# Reading an antibody interface on a bacterial ribosome-associated protein

An arginine flanked by lysines sits in a loop of our target, a bacterial ribosome-associated protein. Around this basic patch, the site takes in further loops and a helix. What does such a surface ask of an antibody Fv?

Target: MEAFIIEGEYIQLNQLLKALFWVGTGGEAMLRISQGEVQVNGVVTTVKRKKLYPGDTVSFNGQTILVQ

Starting binder: VH: EVQLVESGGGLVQPGGSLRLSCAASGFTLNNNEINWVRQAPGKGLEWVGEINQVSGVLTTHYAESVKGRFTISRDDSKNSLYLQMNSLKTEDTAVYYCARMPIRRRGSTDPDELKAPWGQGTTVTVSS VL: DIVMTQTPLSLSVTPGQPASISCKSSQSLVATGGRLDLNWVLQKPGQSPQRLIYEASNRDSGVPDRFSGSGSGTDFTLKISRVEAEDVGVYYCMQSYDDITFGQGTKLEIK

Predicted structure:
Amino acid sequence: MEAFIIEGEYIQLNQLLKALFWVGTGGEAMLRISQGEVQVNGVVTTVKRKKLYPGDTVSFNGQTILVQ
Amino acid sequence: EVQLVESGGGLVQPGGSLRLSCAASGFTLNNNEINWVRQAPGKGLEWVGEINQVSGVLTTHYAESVKGRFTISRDDSKNSLYLQMNSLKTEDTAVYYCARMPIRRRGSTDPDELKAPWGQGTTVTVSS
Amino acid sequence: DIVMTQTPLSLSVTPGQPASISCKSSQSLVATGGRLDLNWVLQKPGQSPQRLIYEASNRDSGVPDRFSGSGSGTDFTLKISRVEAEDVGVYYCMQSYDDITFGQGTKLEIK
């Protein structure tokens, strides 16, 4: 599984999607999350600012990343 | 010391525009979340929006009450961020604060990384 | 949006006596690892707000240990073991689980 390494204690879900280039803009990230297209740890979330910590997994469009 | 200072408030007519500034000192805007929060006269605190940067990625996010009218931006050369307010309404009358929500580096013991300063506020009055 | 409900909205306390403020969220604020995205903010008269407590129970630097926060999921409490004159002001709970929202505020006064 590919990993995304964070320097701080967490990253917000919308920021991660943009950092991975899984979305083109922050506005698109917000839209996709609100529409239920994103899973965190296998569960759909609509929390746009959801804090992600090392060990969390995020899935979108058939792609999965591990936060480390 | 870690500080935020707002400026740019004033009197403006409904439908007008105003730009607020928030100058940071003692830290750089990189890897920080900064929020705009307002307080109408005699009222409680209301979140307006955020600007946040982690791992080189900059994002902004707004309360529904201001979405489409307000824009947060920043200028790293001045270590400052701005709140551009357009199509102002009387309901936007408030004291506007900027505030940091700290994101501590993993394993860091630097006490400044945990500080969550608020600025002193700047007053915006929207009236005829 | 997550609604934050504070009780009481006003509190008048004799100096040296304890005070307790309740905050309830419309949904759970539990993040990964059991972290609670709940903060307490104090606004003293004529001053800007200042954060007192983060992650429900951690005091910010310089906050006296007579302040303590506790809670679970949706129910949170701020306690002051012995109220002092300098504690007057309005206390807000603030969730940072999603779009930031505040409680209505609790005004603390000295009797």

Structures and outcomes alike are computational predictions, with no assay behind them. Numbering runs sequentially along each chain, and each step is compared with the parent, the best design so far.

## 1. Heavy E33Q

Heavy E33, in CDR-H1, forms a salt bridge with target R49 and a hydrogen bond with target Q12. What happens when glutamine removes its charge?

The variant scores level with the parent, which stays. Glutamine keeps the hydrogen bond and loses the bridge, perhaps affordably because heavy E50 also pairs with that arginine.

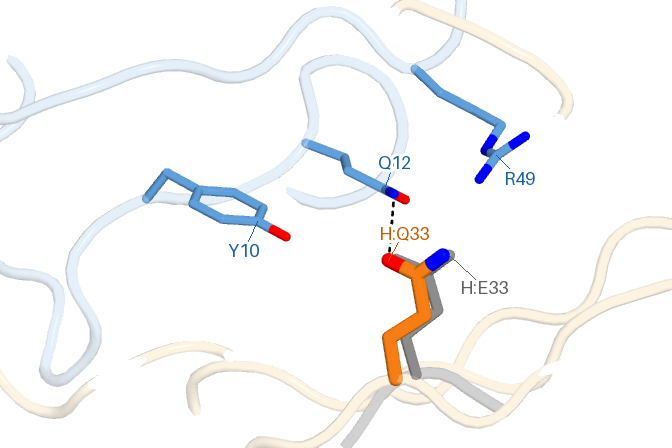
Heavy E33Q beside target Y10, Q12 and R49, with the old side chain gray, the new one orange and the target's residues blue. Only one of the repeated predictions is pictured each time, with dashes for its possible hydrogen bonds; the text follows the consensus of the predictions, so the two can differ.

## 2. Heavy I103V

In CDR-H3, heavy I103 rests against target G8 and Y10. Will valine, one carbon smaller, make a difference?

It scores about the same and is not kept. Valine reaches both residues, so the extra carbon seems dispensable. Elsewhere, heavy S55 leaves target F4.

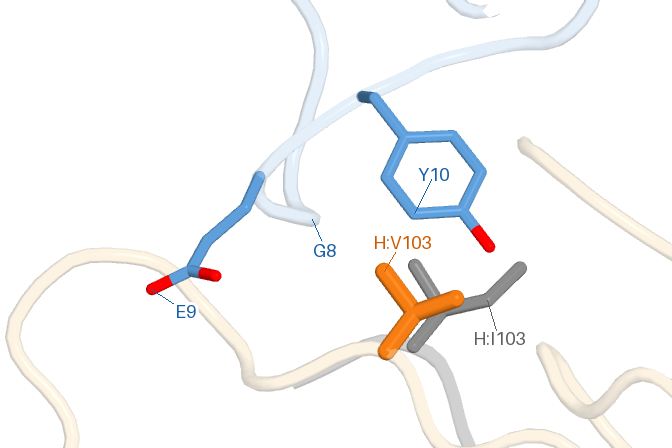
Heavy I103V with target G8, E9 and Y10.

## 3. Heavy Q53S and V54A

In CDR-H2, heavy Q53 grazes target Q15, while heavy V54 lies against target I11 and Q15. What if both shrink, to serine and alanine?

The pair scores above the parent and replaces it. Serine remains peripheral, and alanine keeps only target I11. Heavy N52 gains a backbone hydrogen bond to target Q15, heavy E33 switches its hydrogen bond from target Q12 to Y10, and heavy E50 picks up Q12. Smaller side chains may let the loop settle against the helix, though neither mutation can be credited alone.

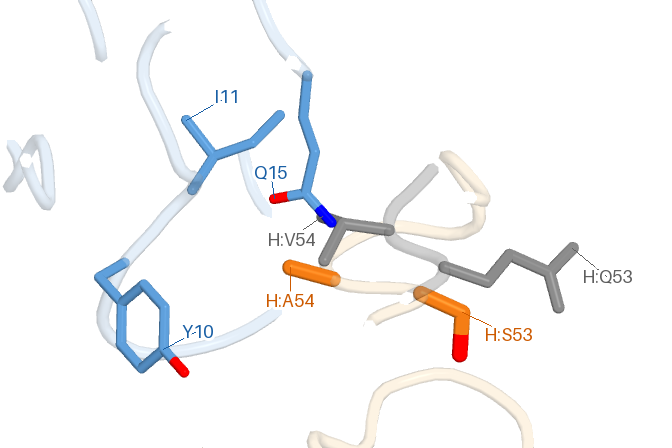
Heavy Q53S and V54A with target Y10, I11 and Q15.

## 4. Light D98R

Light D98, in CDR-L3, touches target V47 and hydrogen-bonds with target R49, using its own backbone and the target's. What does reversing its charge do?

Arginine scores below the parent and is dropped. It merely brushes target V47 and loses those bonds, while heavy E33 and E50 also lose contacts with target R49. A long cation probably fits poorly beside this basic loop.

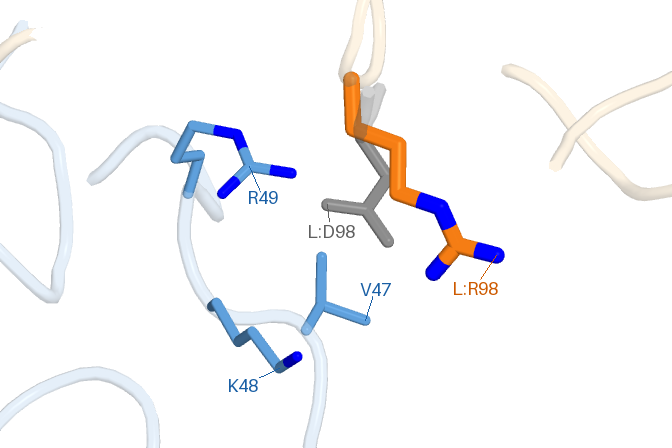
Light D98R with target V47, K48 and R49.

## 5. Light I100R

Nearby, light I100 hardly reaches target R49. How does arginine fare here?

It scores even with the parent, which stands. The new charge lies near target K51, light S96 loses its hydrogen bond to that lysine, and heavy E33 loses its salt bridge. These contacts do not explain the tolerance.

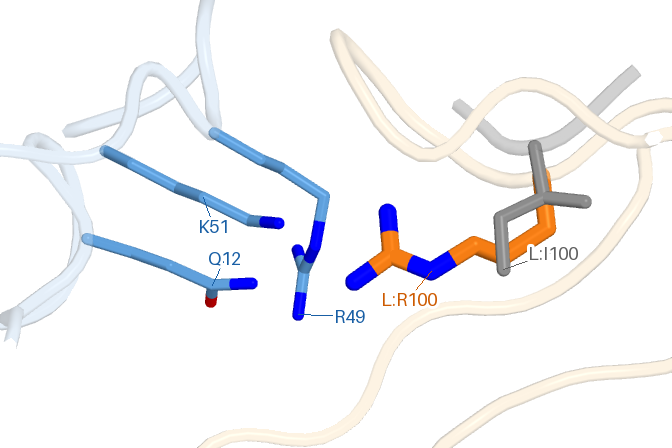
Light I100R with target Q12, R49 and K51.

## 6. Heavy R106L

Heavy R106, in CDR-H3, hydrogen-bonds to the backbones of target I6 and Q68, pairs backbone to backbone with E7, and lies against G8, E9 and P54. What changes with leucine?

The design scores much the same and is set aside. Leucine gives up the side-chain hydrogen bonds but keeps the backbone pairing and extends the packing to target I6 and E7, which may compensate.

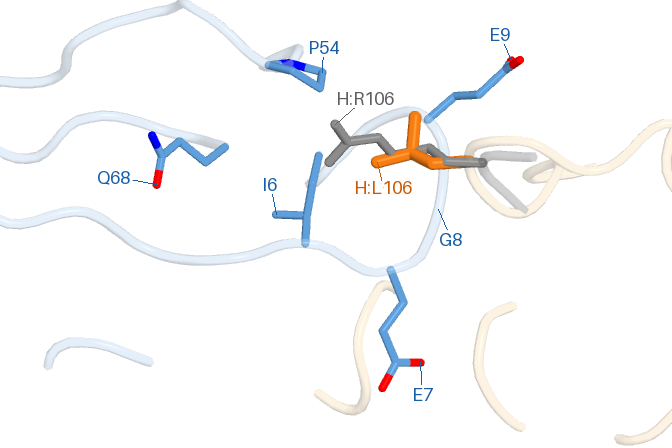
Heavy R106L with target I6, E7, G8, E9, P54 and Q68.

## 7. Heavy V57I

Heavy V57, in CDR-H2, sits on target Q15, K18 and A19, with a backbone hydrogen bond to Q15. Does isoleucine's extra carbon matter?

The two score alike, so valine stays. Isoleucine makes the same contacts, apparently finding nothing more on the helix. Elsewhere, light D98 loses its bond to the backbone of target R49.

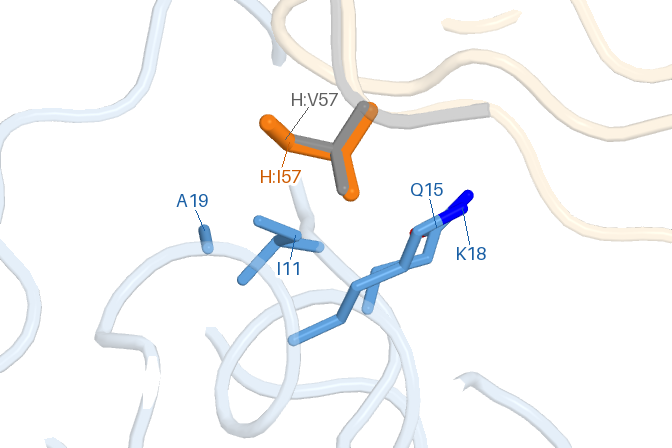
Heavy V57I with target Q15, K18 and A19.

## 8. Heavy R106F

Return to heavy R106 and its bonds to target I6, E7 and Q68. What would you expect of phenylalanine?

This mutation scores below the parent and is discarded. The ring lies against target I6, G8, E9 and P54, but the hydrogen bonds all go, including the backbone pairing that leucine preserved. The rigid ring may push the main chain out of position.

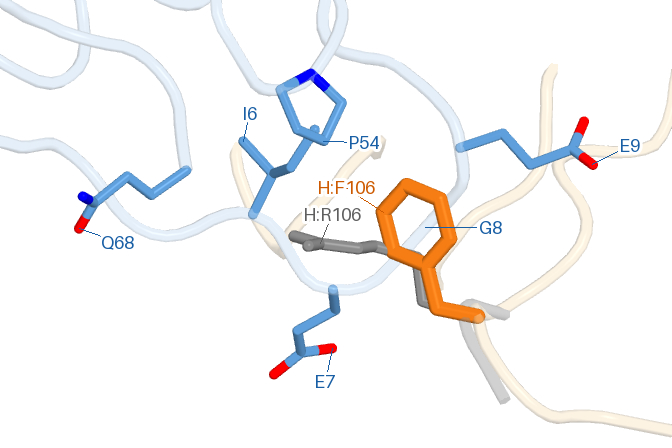
Heavy R106F with target I6, E7, G8, E9, P54 and Q68.

## 9. Heavy R106S and light T32S

Suppose that arginine becomes serine, along with light T32, which touches and hydrogen-bonds to target D56 from CDR-L1. Where does the pair land?

It scores below the parent, so neither is kept. Heavy S106 only skims target E7, G8 and E9, while light S32 holds its hydrogen bond and now touches target Y53. The heavy-chain losses look the likelier cause, though the mutations are not separated.

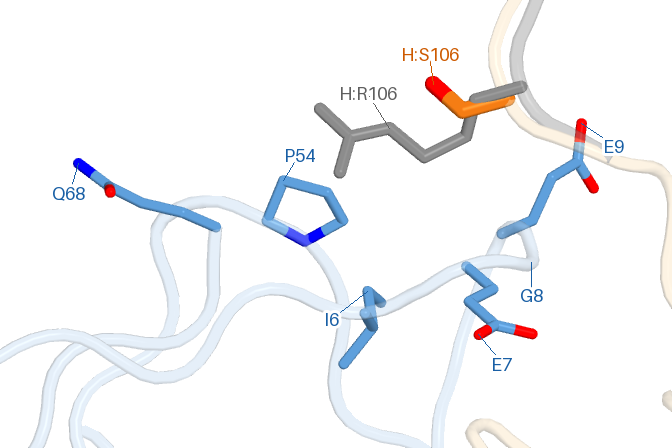
Heavy R106S with target I6, E7, G8, E9, P54 and Q68.

## 10. Light A31T

Light A31, in CDR-L1, makes glancing contact with target Y53. What does threonine do there?

It scores above the parent and is carried forward. Threonine rests on the tyrosine, and light D37 gains packing against target K51. Covering the aromatic ring plausibly outweighs the contacts lost by heavy E33, heavy H61 and light T32.

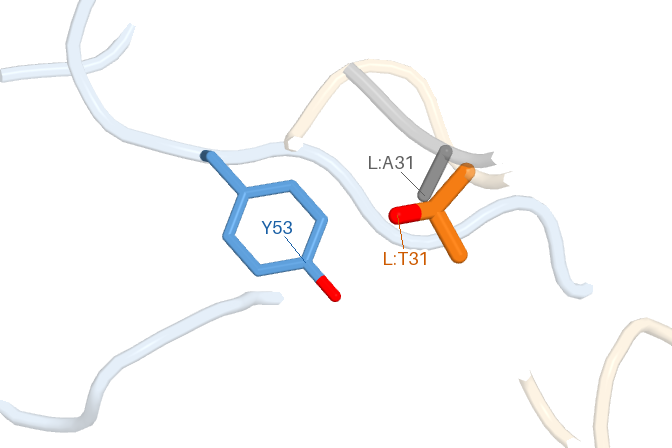
Light A31T with target Y53.

## 11. Light T32W and I100D

Light T32 hydrogen-bonds to target D56, and light I100 is barely within reach of target R49. What follows from tryptophan and aspartate, respectively?

Together they score below the parent and are dropped. Tryptophan trades the hydrogen bond for contact with target V40, N41, V43 and K50. Aspartate forms a salt bridge with target R49, but light D98 loses its hydrogen bonds to that arginine. Either disruption could outweigh the gains.

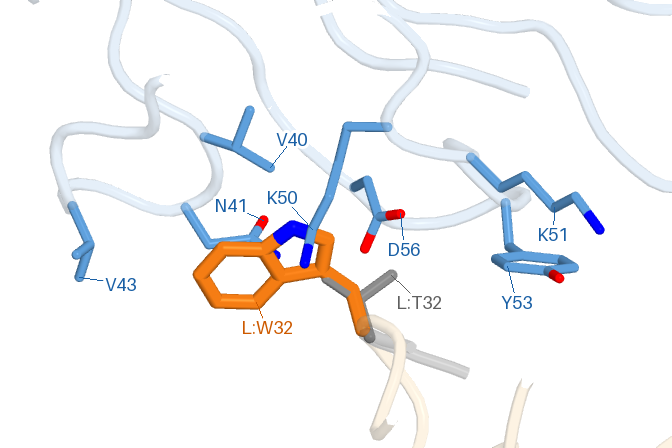
Light T32W with target V40, N41, V43, K50 and D56.

## 12. Heavy A54P and light T31V

Heavy A54 touches target I11, and light T31 touches target Y53. How do proline and valine compare in their places?

The variant scores far below the parent, which is retained. Both contacts survive, and proline adds target Q15, but heavy N52 and V57 lose their backbone hydrogen bonds to that glutamine. Proline's constrained backbone may distort CDR-H2, although valine could share the blame.

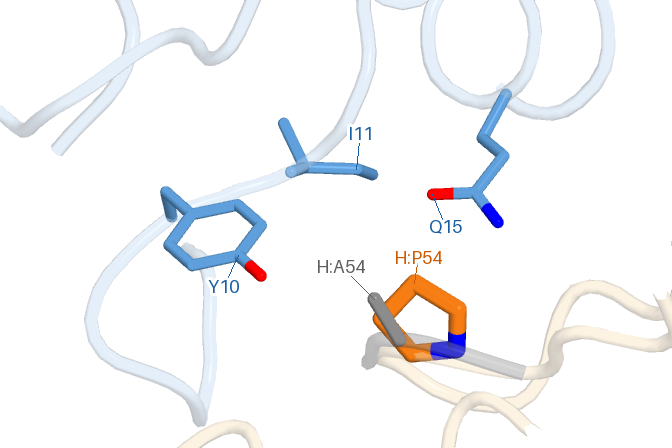
Heavy A54P with target Y10, I11 and Q15.

## 13. Light S96T

In this parent, light S96 of CDR-L3 only brushes target K51. Does threonine change things?

It scores on a par with serine and is not adopted. It makes a backbone hydrogen bond to the lysine, and heavy H61 regains contact with target R49. Why these bring no benefit is unclear.

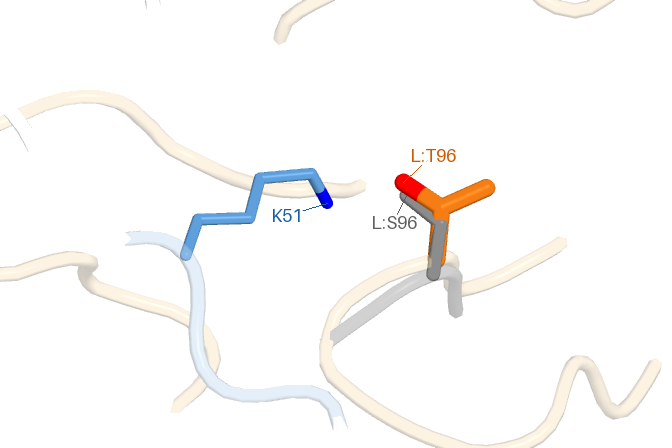
Light S96T with target K51.

## 14. Heavy S55D

Heavy S55, in CDR-H2, now touches target I6 and hydrogen-bonds to the backbone of target E7. What if it becomes aspartate?

The result scores level, leaving the parent in place. Both contacts persist, and heavy V57 regains target K18. The new charge is close to that of target E7, but solvent may soften the repulsion.

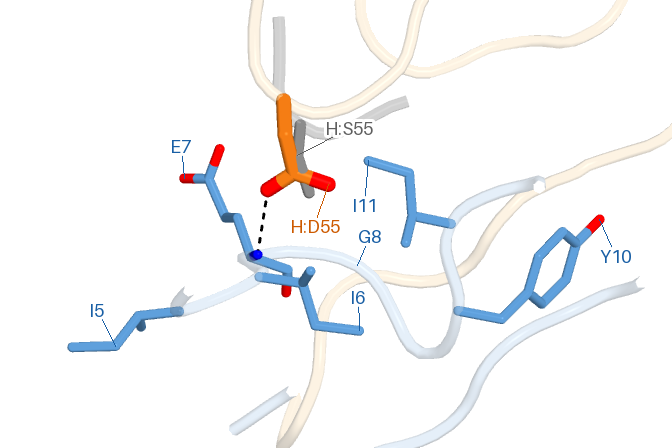
Heavy S55D with target I6, E7 and G8.

## 15. Light G33A

Light G33, in CDR-L1, scarcely meets target Y53. What comes of adding a methyl group?

Alanine scores above glycine and joins the parent. It lies against the tyrosine, and light T32 regains packing against target D56. The methyl probably fills a small gap and may also steady the loop.

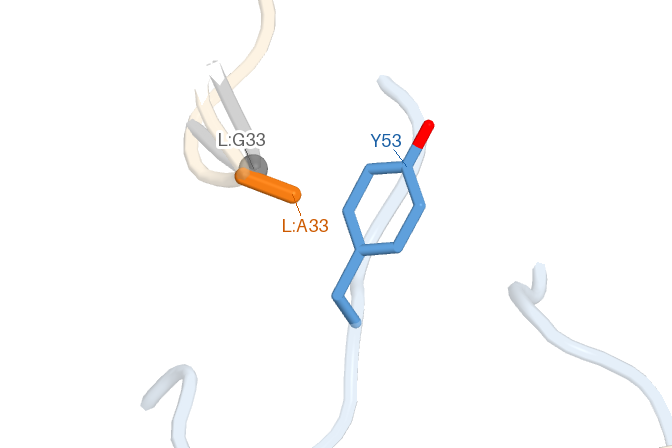
Light G33A with target Y53.

## 16. Heavy N52S

Heavy N52, in CDR-H2, leans on target Q15 and holds it through backbone and side-chain hydrogen bonds. How does the shorter serine fare?

It scores about equal, and asparagine stays. Serine keeps the bonds without the packing, and heavy V57 loses its backbone bond to target Q15. New hydrogen bonds from heavy E33 to target Y10 and Q12, and from heavy E50 to Q12, may offset this.

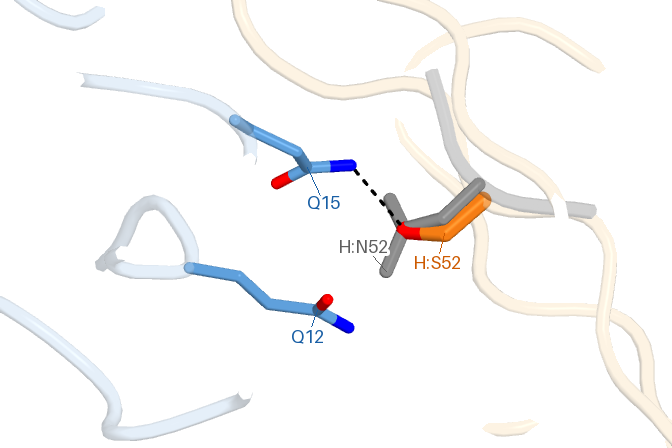
Heavy N52S with target Q12 and Q15.

## What does this target want?

The best design carries heavy Q53S and V54A with light A31T and G33A. It scores far above the start, and its interface is predicted with confidence.

Final binder: VH: EVQLVESGGGLVQPGGSLRLSCAASGFTLNNNEINWVRQAPGKGLEWVGEINSASGVLTTHYAESVKGRFTISRDDSKNSLYLQMNSLKTEDTAVYYCARMPIRRRGSTDPDELKAPWGQGTTVTVSS VL: DIVMTQTPLSLSVTPGQPASISCKSSQSLVTTAGRLDLNWVLQKPGQSPQRLIYEASNRDSGVPDRFSGSGSGTDFTLKISRVEAEDVGVYYCMQSYDDITFGQGTKLEIK

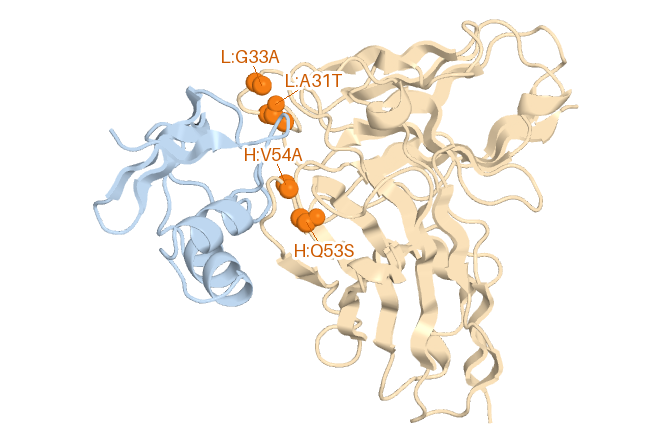
The whole final complex, with the target pale blue, the binder pale orange and the side chains that differ from the start as orange spheres.

At the target's basic loop, the predictions favor an acidic surround. Heavy E33 and E50 pair with target R49, light D37 with target K51, and light D99 with target K48, while light D98 hydrogen-bonds to the loop. The charge on heavy E33 appears optional.

At target Y53, they favor modest side chains that reach the ring: threonine at light 31 and alanine at light 33, with light T32 between them bonding to target D56.

Along the helix, they favor serine and alanine together at heavy 53 and 54, with backbone hydrogen bonding from CDR-H2 to target Q15. In CDR-H3, heavy R104 pairs with target E9, and heavy 106 does best with arginine or leucine, which pack while preserving the backbone bond to target E7.

The predictions argue against arginine at light 98 and phenylalanine at heavy 106. Heavy A54P, heavy R106S and light T32W and I100D are also suspect, though each was tried only in a pair. Every variant that scores below its parent loses hydrogen bonds involving backbone, so check those before valuing a new side-chain contact.